The target is a bacterial histidine kinase, possibly a single domain of it.

Target sequence: MIVEFDRDLQDVLPRYLRGRQEDLGYLQLALTRKDFPSIEKISKRVADTAQKIGMTNLADIAKELVEHSMEHRQEECEAQVVKMRDFLTTVRPKFV

Starting nanobody (VHH), numbered sequentially along the chain: QVQLVESGGGLVQAGGSLRLSCAASGITDSIKAMGWYRQAPGKERELVAGILTVDDLPYYADSVKGRFTISRDNAKNTVYLQMNSLKPEDTAVYYCAARRNLIVRPDYWGQGTQVTVSS

Structure prediction before any mutation:
């Protein structure tokens, strides 16, 4: 997936994405512990920050994760975390 | 509907320090990044430093890394540029800038403040 940004931002986008990789690690741990409050908190942060930076696909994945965590839907949360991992491994910022 | 007001420019010897401030006012809730650009005579305006409002993530031009530090205050309407180890090649007009999106160039610009570094 290609996402376009001003070339002046090429230094900062990798650091934003590293923060989301850390969030992914915390989400994976929270899933093994069935810690739905933590899943909800982290997924809200991912949704909010992704929306602000213009990565709407990531924001949508995270918004669904918020909903599933509120309903304690373990399998659905696991599926959304897989989608988040897949996004973070395939996203390619293009600097214009 | 955003106004940017810079302050803190001046004359300083090489090796010295200056701190620039930029206060934003007006409708600021749509701002995605704030920062500083500079323009020396006969050159194009270039990035110095910026800060994303998401997570307060700073970014820098290579020429200033390790010497300049950008920060944002608790009110999130003011950014600061601490400039250390100044060199004559840092001499320029420094402009505060703000952007509402991360794809195009900044939307809003301050009036500029002169920084002069003498050898």

All structures and binding effects described here are inferred by computation rather than observed in experiments.

## Variant 1: K32W

In the starting design, which serves as the first lead, K32 of the binder's CDR1 rests against K52 on a target helix. The binder is altered by K32W, and its predicted grip on the target is thereby loosened. The tryptophan touches target T49 as well as K52, and binder L57 picks up target R15. These added contacts do not explain the decline, though a rigid indole may be too bulky to sit comfortably here.

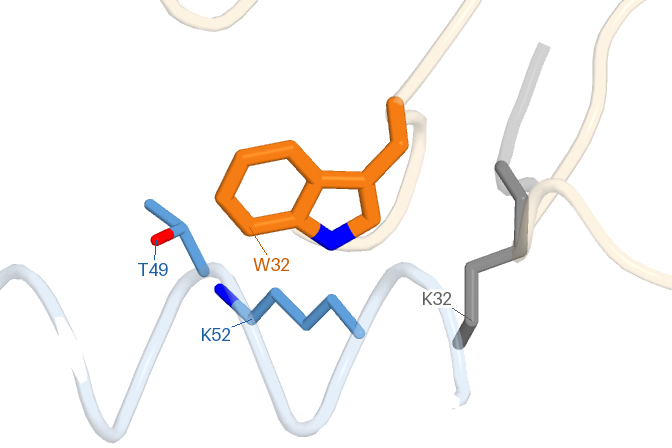
K32W beside target T49 and K52, with the old side chain in gray, the new one in orange and target residues in blue. Here and below, any dashes link polar atoms that lie close in one sampled model; the description keeps to bonds found in a majority of the models.

## Variant 2: K32E

The same lysine, lying against target K52, is exchanged for a residue of opposite charge. Applied to the current lead, K32E is predicted to be roughly binding-neutral. Glutamate keeps the contact without forming a salt bridge, while binder V54 also comes to touch K52. This suggests that the side-chain stem matters more at position 32 than the charge at its tip.

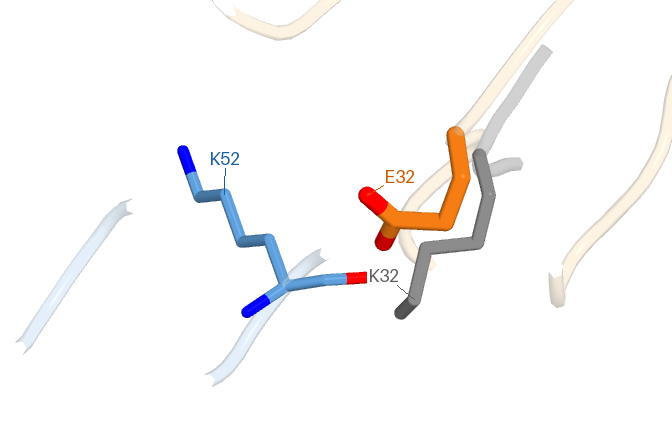
K32E with target K52.

## Variant 3: L102R

Binder L102, in CDR3, nestles against target F5, L9 and I53, and its backbone hydrogen-bonds to that of target D6. Introducing L102R is expected to lower binding sharply. No reliable bound arrangement emerges. The likely reason is that a charged guanidinium group is costly to bury among nonpolar side chains, and displacing it could also disrupt the backbone pairing.

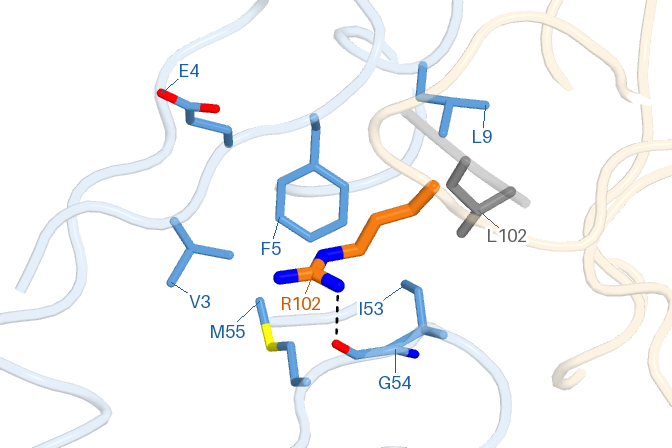
L102R with target V3, E4, F5, L9, I53, G54 and M55.

## Variant 4: V104R

Binder V104, also in CDR3, only grazes target D6. In the model, V104R renders the binder no more or less sticky toward the target. The arginine remains just as marginal and forms no salt bridge with D6. Position 104 seems too peripheral for the added charge to matter.

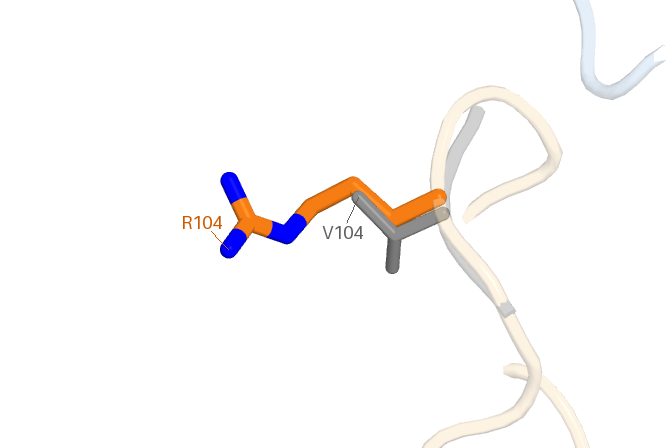
V104R, with no target residue near enough to be drawn.

## Variant 5: R105S

Binder R105, in CDR3, forms salt bridges with D6 and D8 in a target loop. When R105S is applied, predicted binding persists essentially unchanged. Serine merely brushes D6, and binder V54 gains contact with target K52. The lost bridges apparently contribute little, perhaps because water competes effectively for charges at the edge of an interface.

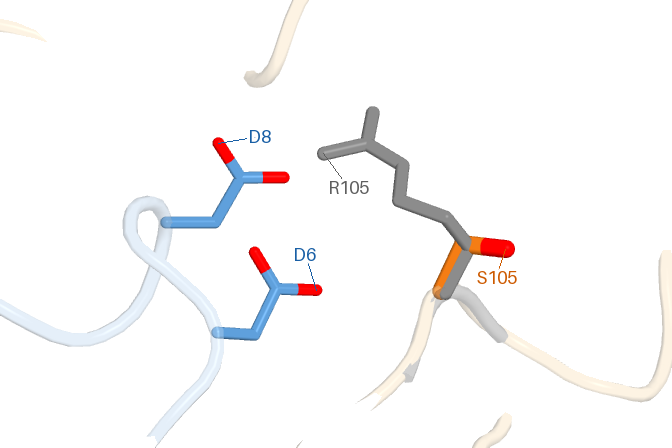
R105S with target D6 and D8.

## Variant 6: R105H

The arginine that pairs with target D6 and D8 is next exchanged for histidine. When R105H is introduced into the current lead, computed binding holds steady. Histidine makes only glancing contact with D6 and restores neither bridge. Together with serine, it suggests that a polar side chain can serve here without a full positive charge.

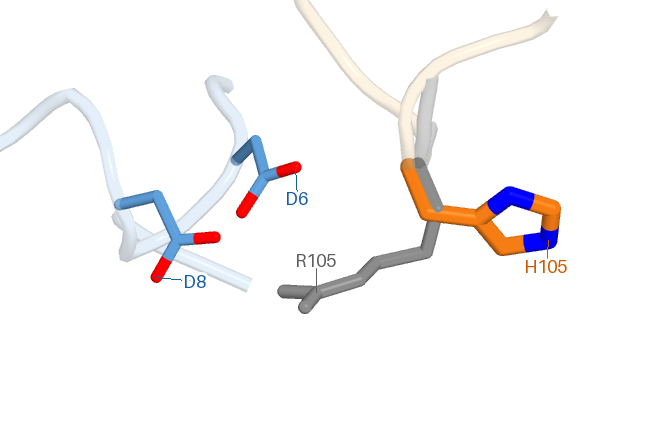
R105H with target D6 and D8.

## Variant 7: L57F

Binder L57, in CDR2, lies against V12 and Y16 on a target helix. The binder is altered by L57F, and its modelled hold on the target is thereby loosened. The variant cannot be placed on the target with confidence, so its contacts are uncertain. Phenylalanine preserves the nonpolar character, which points to its larger, flatter shape as the probable difficulty.

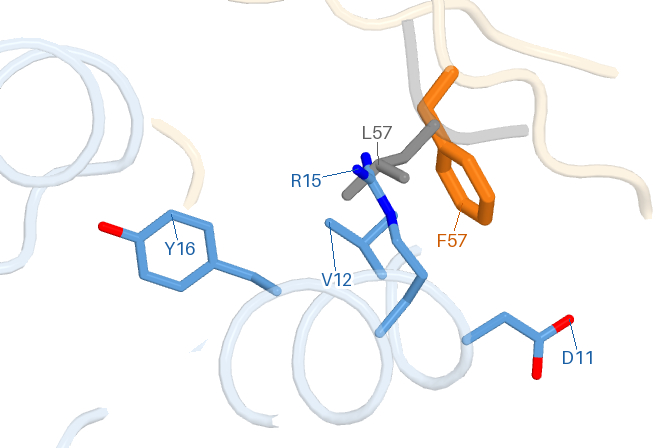
L57F with target D11, V12, R15 and Y16.

## Variant 8: I103K

Binder I103, in CDR3, sets a nonpolar side chain against E4 on a target strand. Applied to the current lead, I103K is predicted to favor binding, and the variant becomes the new lead. The lysine only skims target E4, F5, D6 and V96, so direct contacts do not account for the gain. A flexible, positively charged side chain may simply suit these acidic surroundings better than isoleucine, even without a defined salt bridge.

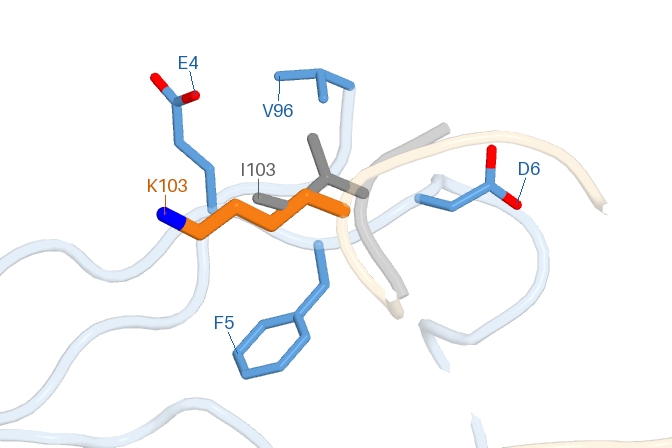
I103K with target E4, F5, D6 and V96.

## Variant 9: R105L

In the lead carrying I103K, binder R105 makes only light contact with target D6. Introducing R105L is expected to lower binding. Leucine sits at the fringe of target D6 and D8, while binder R99 gains a salt bridge to D8. Since serine and histidine are tolerated, albeit in the starting background, the likely cost is a purely nonpolar group beside carboxylates that prefer water or polar partners.

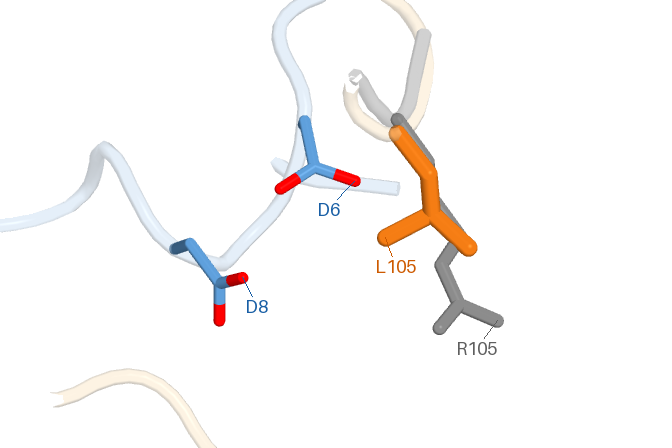
R105L with target D6 and D8.

## Variant 10: V54H

Binder V54, in CDR2, fits against T49 and K52 on a target helix. According to the prediction, V54H renders the binder far less sticky toward the target. No dependable binding geometry is found. Histidine is both larger and more polar than valine, and either property could be unwelcome in what appears to be a snug site.

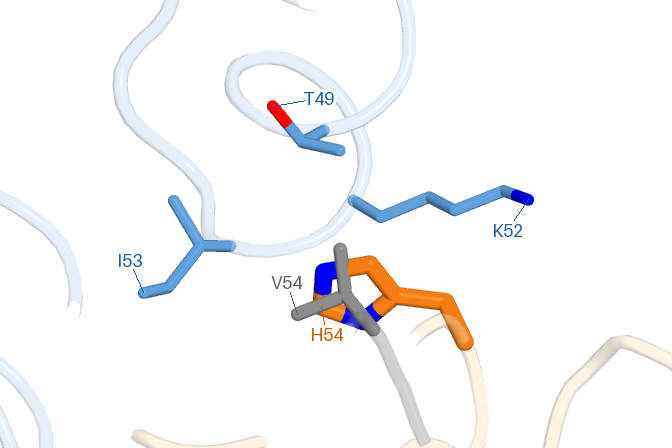
V54H with target T49, K52 and I53.

## Variant 11: L57V

Binder L57, still resting on target V12 and Y16, is now shortened. When L57V is applied, the predicted association weakens greatly. Valine loses both partners and touches target R15 instead, and a new contact between binder R99 and target L9 does not compensate. With phenylalanine also disfavored, the site appears to need leucine's particular combination of reach and shape.

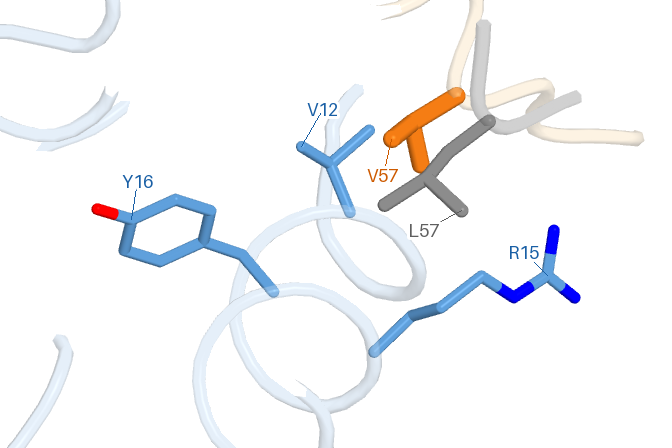
L57V with target V12, R15 and Y16.

## Variant 12: K32L

The current lead retains binder K32 against target K52. When K32L is introduced, predicted binding improves, and this variant takes over as the lead, carrying I103K + K32L. Leucine keeps the contact with K52. In CDR2, binder V54 now also reaches target Y16 and I53, and L57 reaches target R15. A moderately sized nonpolar side chain probably suits the hydrocarbon stem of K52 without tryptophan's bulk, and may let CDR2 settle closer.

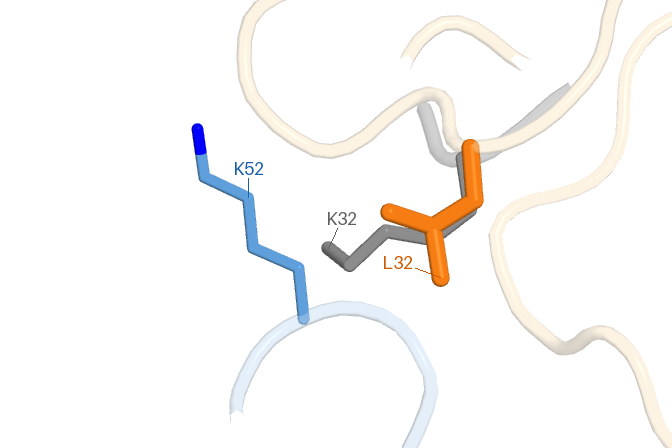
K32L with target K52.

## Variant 13: Y59W

Binder Y59, in CDR2, leans on target L9 and V12. The binder is altered by Y59W, and its computed grip is thereby loosened. Tryptophan keeps those partners, adds target D11 and hydrogen-bonds to the backbone of target D8. Elsewhere, however, binder V54 loses target Y16 and I53, and framework residue K65 loses its salt bridge to target D11. The larger ring seems to gain local contact by shifting the rest of the interface.

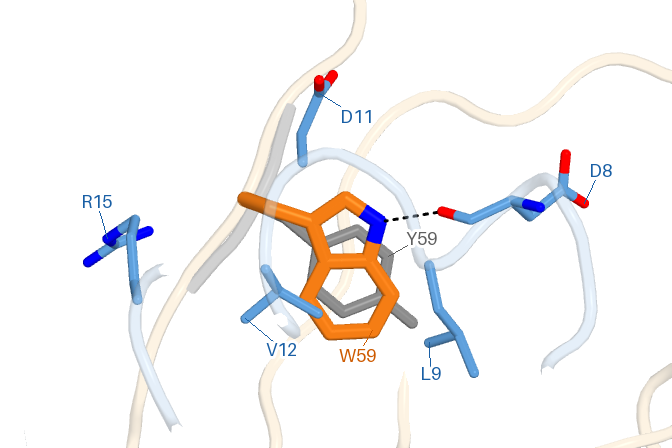
Y59W with target D8, L9, D11, V12 and R15.

## Variant 14: R99V

Binder R99, in CDR3, lies along target D6 and L9 and forms a salt bridge with D6. Applied to the current lead, R99V is predicted to disfavor binding strongly. The calculation yields no trustworthy placement of the binder. Valine lacks both the charge that pairs with D6 and the length that reaches L9, which plausibly explains the loss.

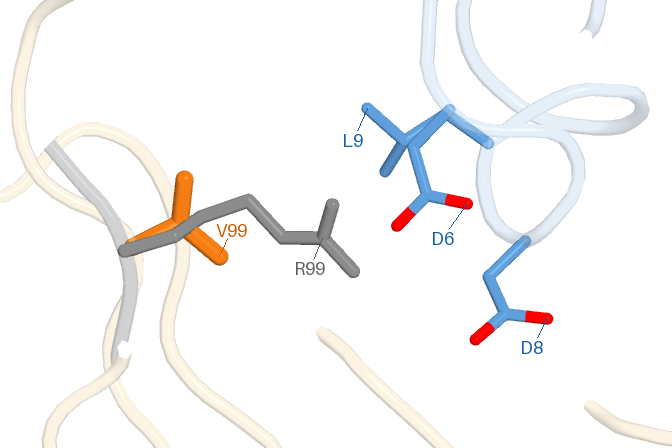
R99V, laid onto the earlier design's pose, with target D6, D8 and L9.

## Variant 15: R99I

The same arginine, paired with target D6 and touching L9, is exchanged for isoleucine. Introducing R99I is expected to lower binding steeply. Isoleucine keeps no consistent contact with the target, and binder V54 loses target I53. Unlike R105, this arginine seems to be an anchor, although replacements that are both shorter and uncharged cannot separate the roles of reach and charge.

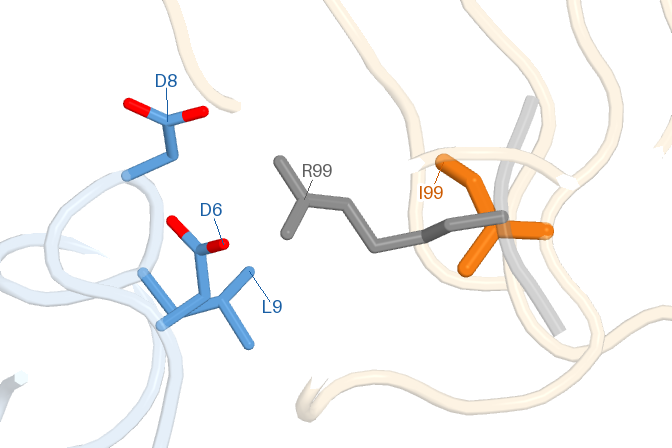
R99I with target D6, D8 and L9.

## Variant 16: L32D

In the current lead, binder L32 rests against target K52. In the model, L32D renders the binder much less sticky toward the target. Aspartate scarcely reaches K52 despite their opposite charges, and binder R99 loses target L9. Glutamate performs about as well as the original lysine, so negative charge alone is an unlikely explanation. More probably, aspartate offers too little hydrocarbon to preserve the packing that leucine provides.

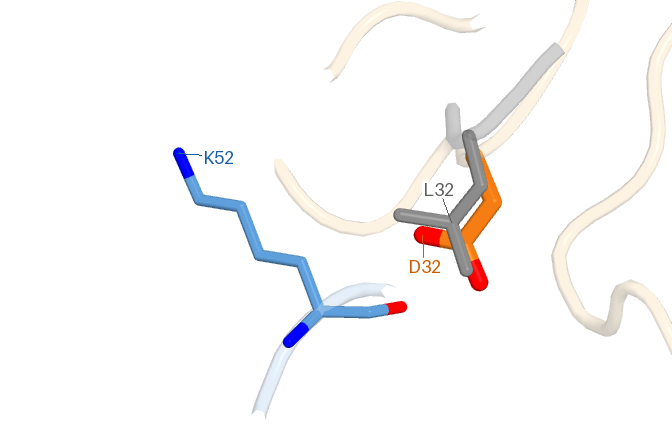
L32D with target K52.

## Variant 17: D55E

Binder D55, in CDR2, forms a salt bridge with R20 on a target helix. When D55E is applied, predicted binding strengthens, and the variant becomes the lead. Glutamate keeps the bridge to R20, while a bridge between binder R105 and target D8, present in the preceding lead, disappears. The contacts alone do not explain the gain, but the extra methylene may let the carboxylate meet R20 with less strain.

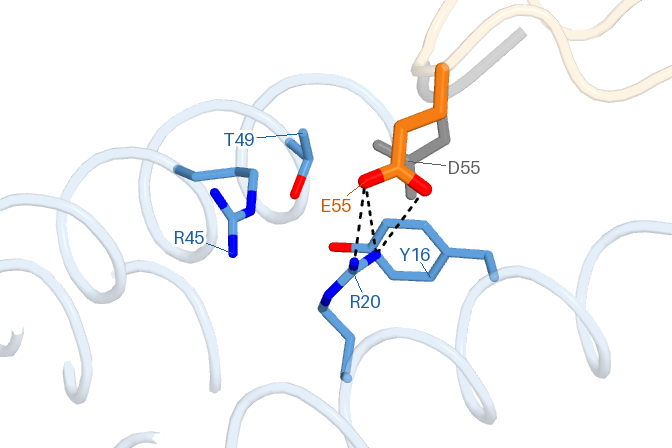
D55E with target Y16, R20, R45 and T49.

## The resulting design and the target's preferences

The best design overall carries K32L + D55E + I103K. It is predicted to bind far better than the starting nanobody, and its interface is modelled with confidence.

Final sequence: QVQLVESGGGLVQAGGSLRLSCAASGITDSILAMGWYRQAPGKERELVAGILTVEDLPYYADSVKGRFTISRDNAKNTVYLQMNSLKPEDTAVYYCAARRNLKVRPDYWGQGTQVTVSS

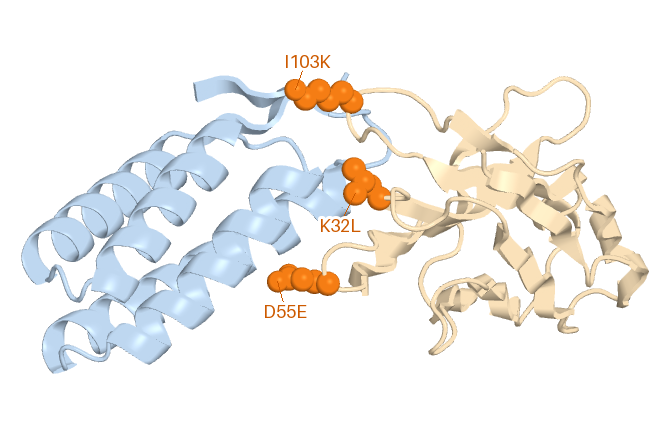
The final complex, with the target in pale blue, the binder in pale orange and the side chains that differ from the start as orange spheres.

The predictions favor closely fitted nonpolar side chains at the center of the interface. Binder L102 covers target F5, L9 and I53 while pairing with the backbone of D6. Binder L57 and Y59 span target L9, V12 and Y16, and V54 fits among target Y16, T49, K52 and I53. Every replacement tried at these positions lowers predicted binding, whether it adds bulk, shortens reach or introduces polarity. At binder position 32, leucine is the preferred partner for target K52, whereas bulky tryptophan and short aspartate are disfavored.

Charge is favored selectively. The models prefer arginine at binder position 99 against target D6, glutamate at 55 against target R20, and lysine over isoleucine at 103 near the target's acidic stretch. Position 104 tolerates arginine, and 105 accepts the polar residues tried but not leucine.

Other contacts in the final model are untested by replacement. Binder Y37 and L47 meet target D8, binder L52 meets target V12, the backbone of binder P58 hydrogen-bonds to target R15, and binder K65 pairs with target D11, which also lies near the like charge of binder D62.

Overall, the predictions favor preserving the aliphatic fit and the R99 anchor, with polar residues at the acidic rim. They argue against placing charge in the L102 site, and against enlarging rings merely to add contacts.